# Nanobody edits against NADH dehydrogenase subunit 5 of the 1 alpha subcomplex

The target is NADH dehydrogenase [ubiquinone] 1 alpha subcomplex subunit 5, from Theria.

Target sequence: MAGVLKKTTGLVGLAVCETPRERLRLLYSKILDALEFMPSNAAYRKYTEQITNERLNVVKEETDLQKLEDKLQAGQLEEVILQAENELSLARKMLTWKPWEPLVEEPPANQWKWPL

Starting nanobody, numbered sequentially along the chain: QVQLVETGGGLVQAGGSLRLSCAASGRTSGILVMAWFRQAPGTEREFVALIYRPRRRFYADSVKGRFVISRDNDKNMAYLQMNSLKSEDTAIYYCGAFRPRSPGDDDDDANDVYWGQGTQVTVSS

Predicted complex (target, then binder):
Amino acid sequence: MAGVLKKTTGLVGLAVCETPRERLRLLYSKILDALEFMPSNAAYRKYTEQITNERLNVVKEETDLQKLEDKLQAGQLEEVILQAENELSLARKMLTWKPWEPLVEEPPANQWKWPL
Amino acid sequence: QVQLVETGGGLVQAGGSLRLSCAASGRTSGILVMAWFRQAPGTEREFVALIYRPRRRFYADSVKGRFVISRDNDKNMAYLQMNSLKSEDTAIYYCGAFRPRSPGDDDDDANDVYWGQGTQVTVSS
Repeated sequence: MAGVLKKTTGLVGLAVCETPRERLRLLYSKILDALEFMPSNAAYRKYTEQITNERLNVVKEETDLQKLEDKLQAGQLEEVILQAENELSLARKMLTWKPWEPLVEEPPANQWKWPL
Repeated sequence: QVQLVETGGGLVQAGGSLRLSCAASGRTSGILVMAWFRQAPGTEREFVALIYRPRRRFYADSVKGRFVISRDNDKNMAYLQMNSLKSEDTAIYYCGAFRPRSPGDDDDDANDVYWGQGTQVTVSS
């Protein structure tokens, strides 16, 4: 049970978050913002947009923290928050790693492609 | 602090196969991504393959269908199986790792991206 209904997560280094829905909404929104800078056909962008939008929709619709935790099926909400923070950091790194070859014609040289 | 060491490079004939290995040591818990990049003389380092989470693998278009990335978290290893090699695959191959900062990490650990020193792959006819 996240935030309101527990005093500890039971995990070392992972404190209870008092506002986990709001935190997740913010993190997922930031991930989507980062993905907008990637080429629209990049596989990482496509996969990450899909999962992030699905989770964001669940966060927006489910106000009960226990039901939210159950629906996301990814551990305690504080663990989900850590996962989202790590995903945001990864999305920002993908923009700087530039792991693609430039396209011969267009778009800009920072276009990113991912195989399936 | 994460150290990466690539092995398995060498000379191989076109159409042949080679398997690269990347050993991670140090603070390896929390490595989220392992990746391979390559750099040929006179070019910028280019992305080859990336594995993140157990089942998400991404490849450059130029290697798709020929290369397979995999990871063994118990051994802290990443692998790149390279099949149907072409002369265009000749390059120094670099292993990369992304270990995001997490709760409890010291401020002194400023790096979250780590690189190996590279291993040469040469494809000849």

All structures and binding changes here are computational predictions, not observations.

1. Do L50M, R56D, F98A and D112E in the starting nanobody sacrifice predicted binding strength? Yes, strength is sacrificed. Neither version has a reliable placement on the target, so contacts cannot explain the effect of these CDR2 and CDR3 edits. The start remains the working design.

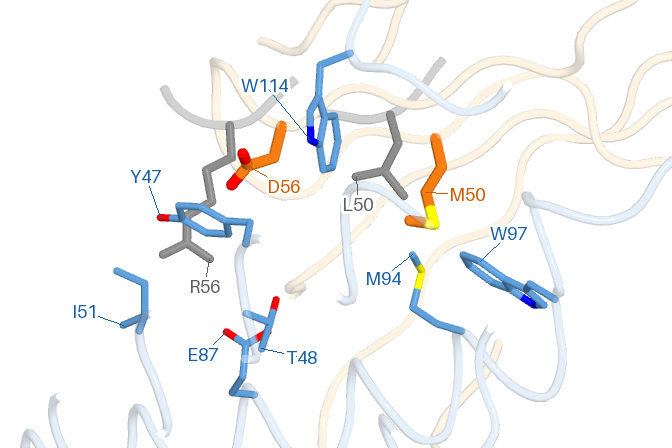
L50M and R56D near target Tyr47, Glu87, Met94 and Trp97, with old side chains gray, new ones orange and target residues blue. The close-ups each come from a single predicted structure, whose polar contacts are dashed; the text goes by what most predictions agree on, which may be fewer bonds.

2. Is the candidate with V33I, A35R, R57I and V113A predicted to bind more tightly than the working design? No, less tightly. The edits span all three CDR loops, but the binding position stays uncertain and none can be singled out. All are dropped.

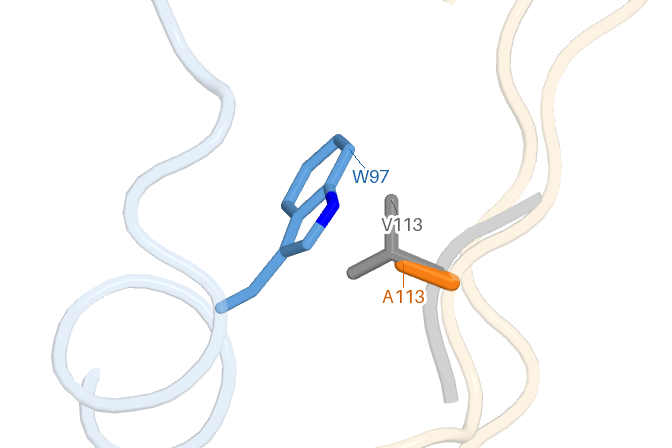
V113A near target Trp97, with the old binder overlaid on the new pose.

3. Suppose V33F and F58W are introduced. What happens to predicted binding? It stays about the same. Larger aromatic side chains in CDR1 and CDR2 still yield no dependable pose, and the working design is unchanged.

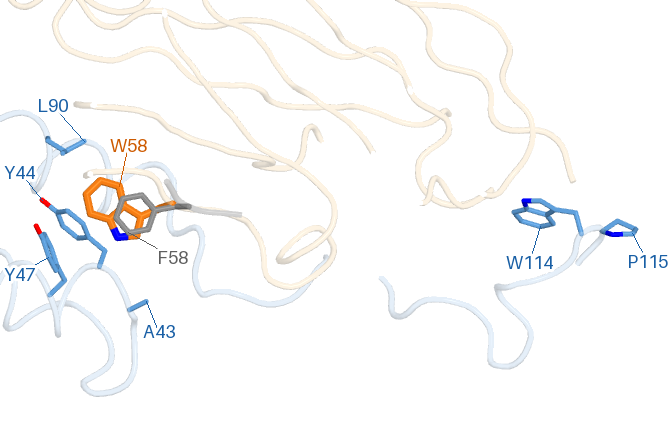
F58W with target Ala43, Tyr44, Tyr47 and Leu90.

4. Do V33F, F58Y, P100M and P103R cost predicted strength? Yes, they do. Replacing two CDR3 prolines could loosen that loop, but without a trustworthy pose the cause is unknown. The set is discarded.

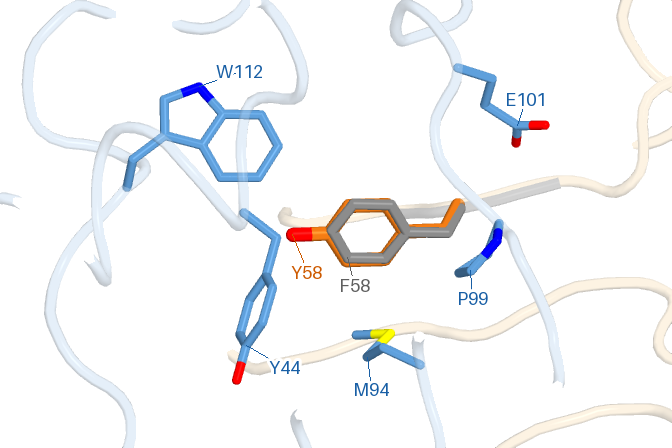
F58Y near target Tyr44, Met94 and Pro99, with the old binder overlaid on the new pose.

5. With Y52V, F58Y, F98Q and D112N, is binding expected to be tighter than the working design's? No, it is weaker. These CDR2 and CDR3 edits again leave no reliable contacts to interpret, and the starting sequence stays.

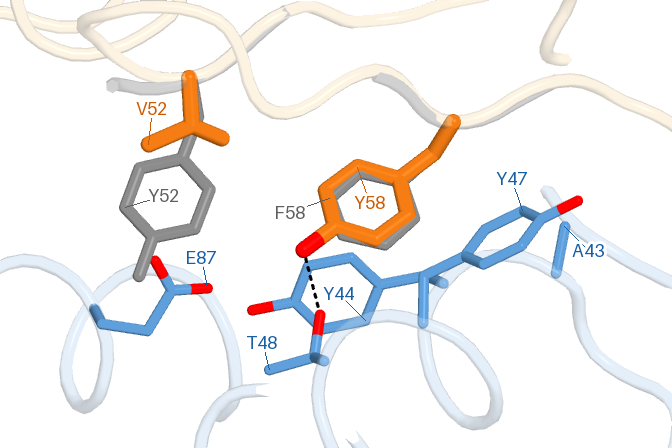
F58Y and Y52V near target Tyr44, Tyr47 and Glu87, with the old binder overlaid on the new pose.

6. What happens to predicted binding with L32F and V33F? It increases greatly, and a well-defined pose appears. In CDR1, Phe32 rests against target Asn86 and Leu90, while Phe33 meets target Leu90, Lys93 and Trp97. The rings probably cover this helical surface better than the smaller leucine and valine. V33F gave no such gain with its earlier partners, suggesting that Phe32 or the pairing matters. This candidate becomes the working design.

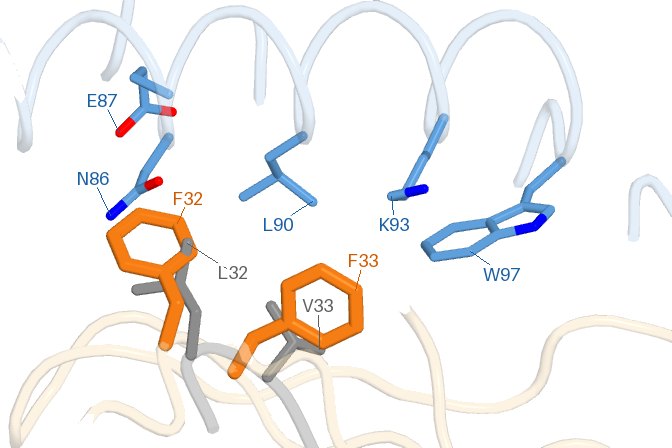
V33F and L32F with target Asn86, Glu87, Leu90, Lys93 and Trp97.

7. Does F98Q sacrifice predicted strength? No, strength improves. In CDR3, Phe98 lay against target Ser89 and Lys93, whereas Gln98 only grazes target Asn86. The pose shifts, bringing binder Phe32 onto target Glu87 and taking binder Pro100 off target Asn86. A flexible, polar side chain may suit this polar patch and let CDR1 settle. The edit is kept.

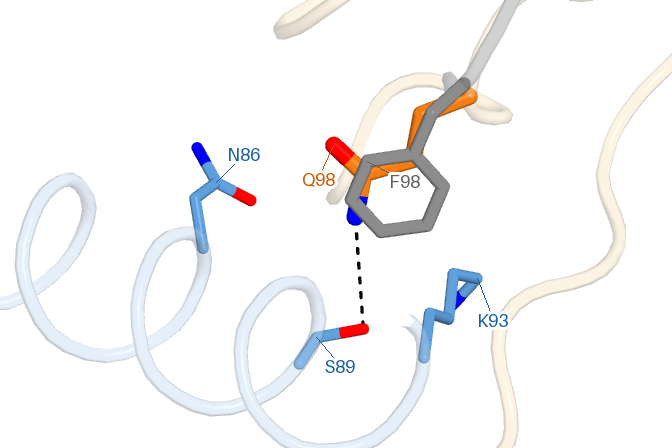
F98Q with target Asn86, Ser89 and Lys93.

8. Is the Y52H, D105S candidate predicted to bind more tightly than the working design? No, less tightly. In CDR2, Tyr52 hydrogen-bonds to target Glu87 and presses against it and Leu90; His52 retains only Leu90, and the pose moves. In CDR3, Asp105 brushed target Glu85, and Ser105 brushes Arg23 as well. Histidine may be a poor partner for the nonpolar leucine, though either edit could be responsible. Neither is kept.

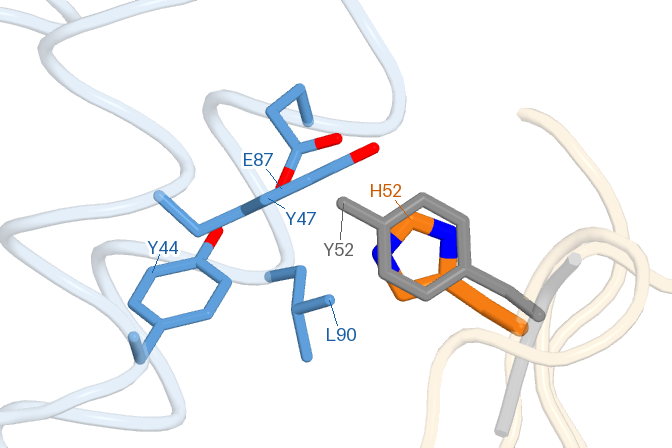
Y52H with target Tyr44, Tyr47, Glu87 and Leu90.

9. Suppose F58W is made alone. What happens to predicted binding? It decreases. Like Phe58, Trp58 in CDR2 sits against target Ala43, Tyr44 and Tyr47, and it also reaches Met94. As the pose shifts, binder Asp61 meets target Trp100, but binder Phe32 leaves target Glu87. The bulkier ring may add contacts at the expense of the overall fit. Phe58 stays.

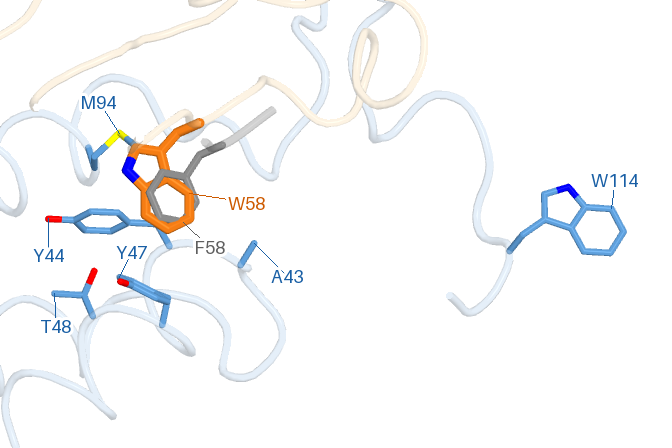
F58W with target Ala43, Tyr44, Tyr47 and Met94.

10. Do F32K and R57H give up predicted strength? Yes, a great deal, and the pose becomes unreliable. Binder Phe32 had covered target Asn86, Glu87 and Leu90, while Arg57 in CDR2 had no consistent contact. That points to the lost ring as the likelier cause, since a flexible, charged lysine offers no comparable flat surface. Both edits are dropped.

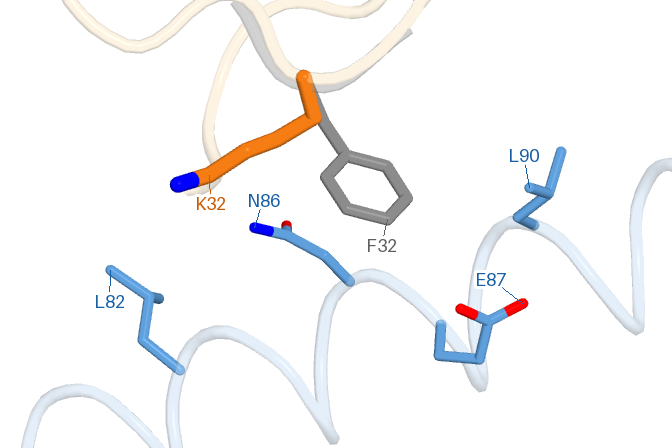
F32K near target Asn86, Glu87 and Leu90, with the candidate overlaid on the earlier pose.

11. Do L50I, Y52I, R53K and R57T, all in CDR2, give tighter predicted binding than the working design? Yes, tighter. Ile50 keeps the leucine's contact with target Leu90 but loses Trp97. Ile52 gives up the tyrosine's hydrogen bond and packing with target Glu87, lying instead against Tyr44 and Leu90, while binder Arg56 gains a salt bridge to Glu87. Binder Arg53 sat near the like-charged target Arg55; Lys53 has no persistent contact, nor does either residue at binder position 57. Nonpolar packing and better charge pairing may both help, but no edit is isolated. All four carry forward.

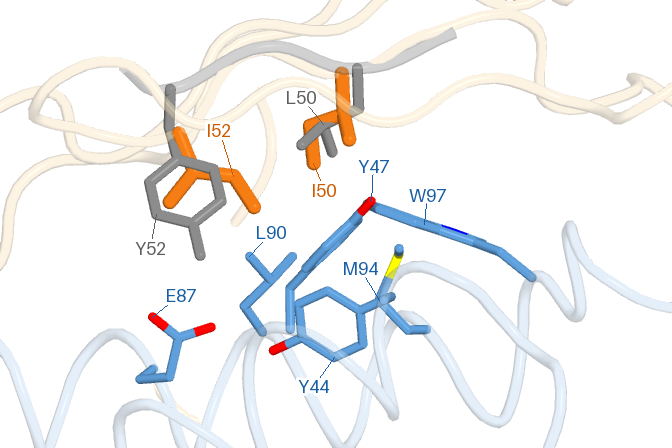
Y52I and L50I with target Tyr44, Glu87, Leu90 and Trp97.

12. What happens to predicted binding when F32L and R56K are introduced? It falls sharply, and no dependable pose remains. The edits remove the binder's ring from target Asn86, Glu87 and Leu90 and replace the arginine that paired with Glu87. Lysine keeps the charge but has a shorter reach, so both edits could contribute. The working design stands.

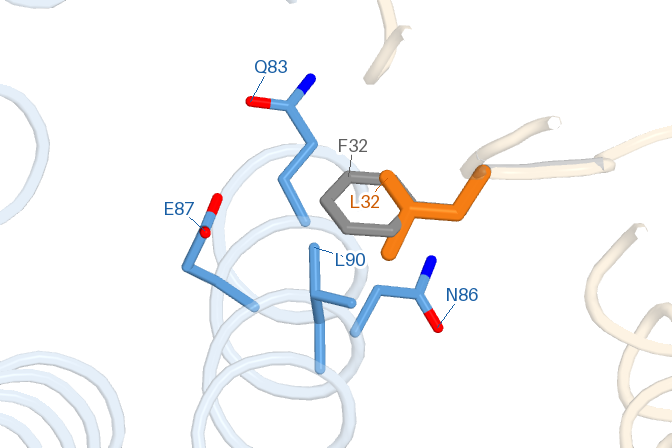
F32L near target Asn86, Glu87 and Leu90, with the candidate overlaid on the earlier pose.

13. Do F32L and D112N sacrifice predicted strength? Yes, by a large margin. Binder Leu32 holds only target Asn86, losing Glu87 and Leu90. In CDR3, Asp112's salt bridge to target Lys93 gives way to a hydrogen bond from Asn112 to target Ser89. Binder Ile50 gains target Met94, apparently too little to offset the lost ring and charge pair. Neither edit is retained.

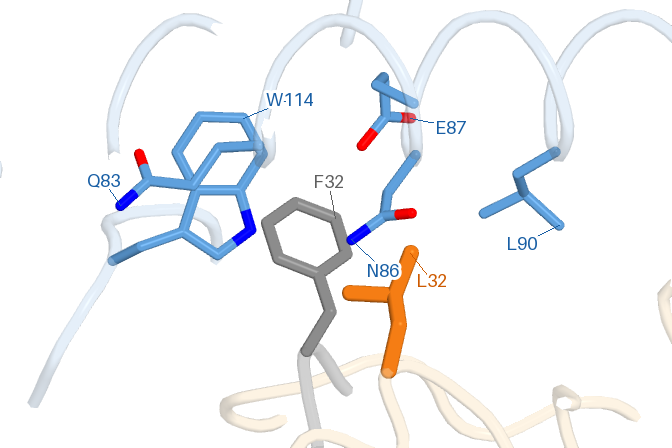
F32L with target Gln83, Asn86, Glu87 and Leu90.

14. Is the F32H, R101H candidate expected to bind more tightly than the working design? No, less tightly. Binder His32 keeps all three of phenylalanine's partners and adds a hydrogen bond to target Glu87. In CDR3, Arg101 only skimmed target Glu85 and Asn86, whereas His101 leans on Leu82 and hydrogen-bonds to Glu85. These contacts do not explain the decline, though burying polar rings may carry a cost. Both edits are dropped.

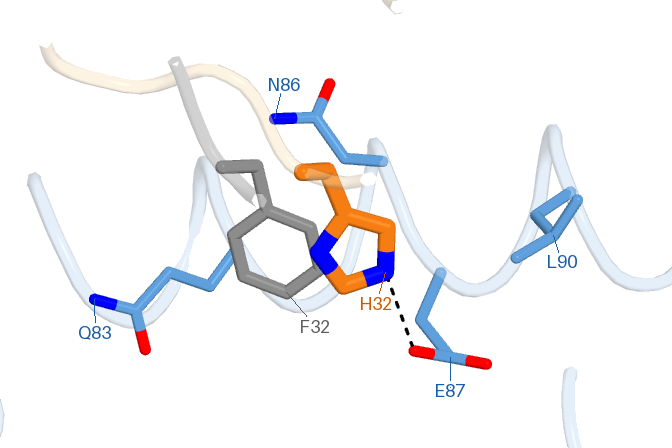
F32H with target Gln83, Asn86, Glu87 and Leu90.

15. Suppose P100M and P103R go into CDR3. What happens to predicted binding? It increases. Pro100 had no stable contact, but Met100 nestles against target Leu82 and Asn86. Pro103 touched target Gly13, while Arg103 makes a backbone hydrogen bond with target Glu85. In the shifted pose, binder Phe47 meets target Met94, Gln98 hydrogen-bonds to target Lys93, and Arg101 gains a backbone hydrogen bond with target Asn86. Removing the prolines may let the loop follow the helix. Both edits were in the fourth candidate, so their value seems to depend on context. They join the working design.

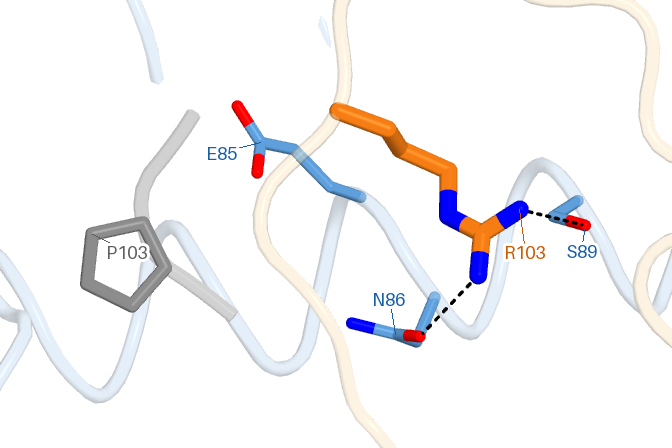
P103R near target Glu85, Asn86 and Ser89, with the old binder overlaid on the new pose.

16. Do R55G and F58W cost predicted strength? Yes, strength drops. Binder position 55 has no lasting contact before or after. Trp58 again adds target Met94 to phenylalanine's contacts, and the pose moves. Binder Ile50 trades target Leu90 for Trp97, Phe47 loses target Met94, and Met100 loses target Leu82, while Gln98 and Arg101 gain contacts with target Ser89 and Glu85, respectively. Crowding by tryptophan would fit the ninth candidate too, although glycine may also loosen CDR2. Neither edit is kept.

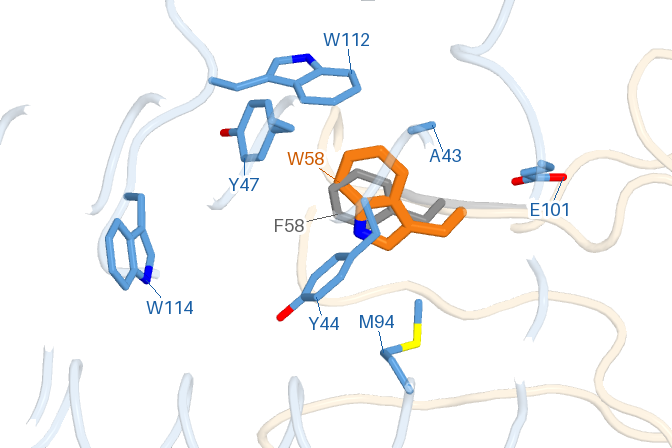
F58W with target Ala43, Tyr44, Tyr47 and Met94.

The best design is the fifteenth candidate, carrying L32F, V33F, L50I, Y52I, R53K, R57T, F98Q, P100M and P103R. It has a confidently modelled interface and is predicted to bind far more strongly than the start.

Final sequence: QVQLVETGGGLVQAGGSLRLSCAASGRTSGIFFMAWFRQAPGTEREFVAIIIKPRRTFYADSVKGRFVISRDNDKNMAYLQMNSLKSEDTAIYYCGAQRMRSRGDDDDDANDVYWGQGTQVTVSS

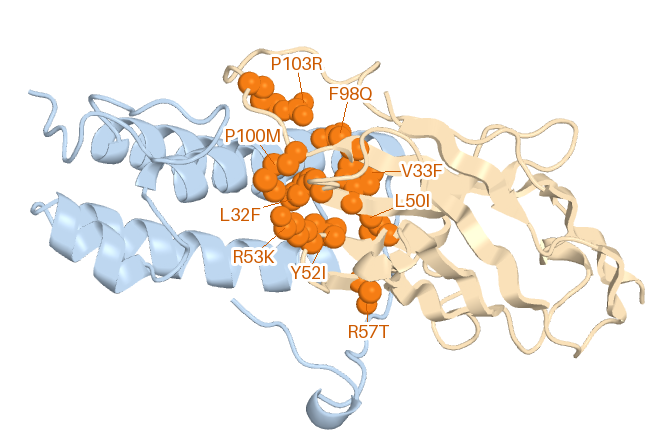
The final complex, with the target pale blue, the binder pale orange and side chains that differ from the start as orange spheres.

The predictions favor a nonpolar core around target Leu90, covered by binder Phe32, Phe33, Ile50 and Ile52. Phe33 and framework Phe37 and Phe47 meet target Trp97, while Phe58 fits against target Ala43, Tyr44 and Tyr47. Binder Met100 extends the packing to target Leu82.

Around this core, the predictions favor matched charges: binder Arg56 with target Glu87, Asp112 with target Lys93, and Asp105 with target Arg23. They also favor glutamine at binder position 98, which hydrogen-bonds to target Lys93, and a CDR3 whose residues 101 to 103 can hydrogen-bond with target Glu85 and Asn86.

The edits to avoid are tryptophan at binder position 58 and replacements for Phe32, where lysine, leucine and histidine all accompany weaker predicted binding. Altering the three charged partners also looks risky, although those edits, like the ones at position 32, never come alone. Extra contacts do not guarantee a gain, and the predictions favor preserving the fit of the whole interface.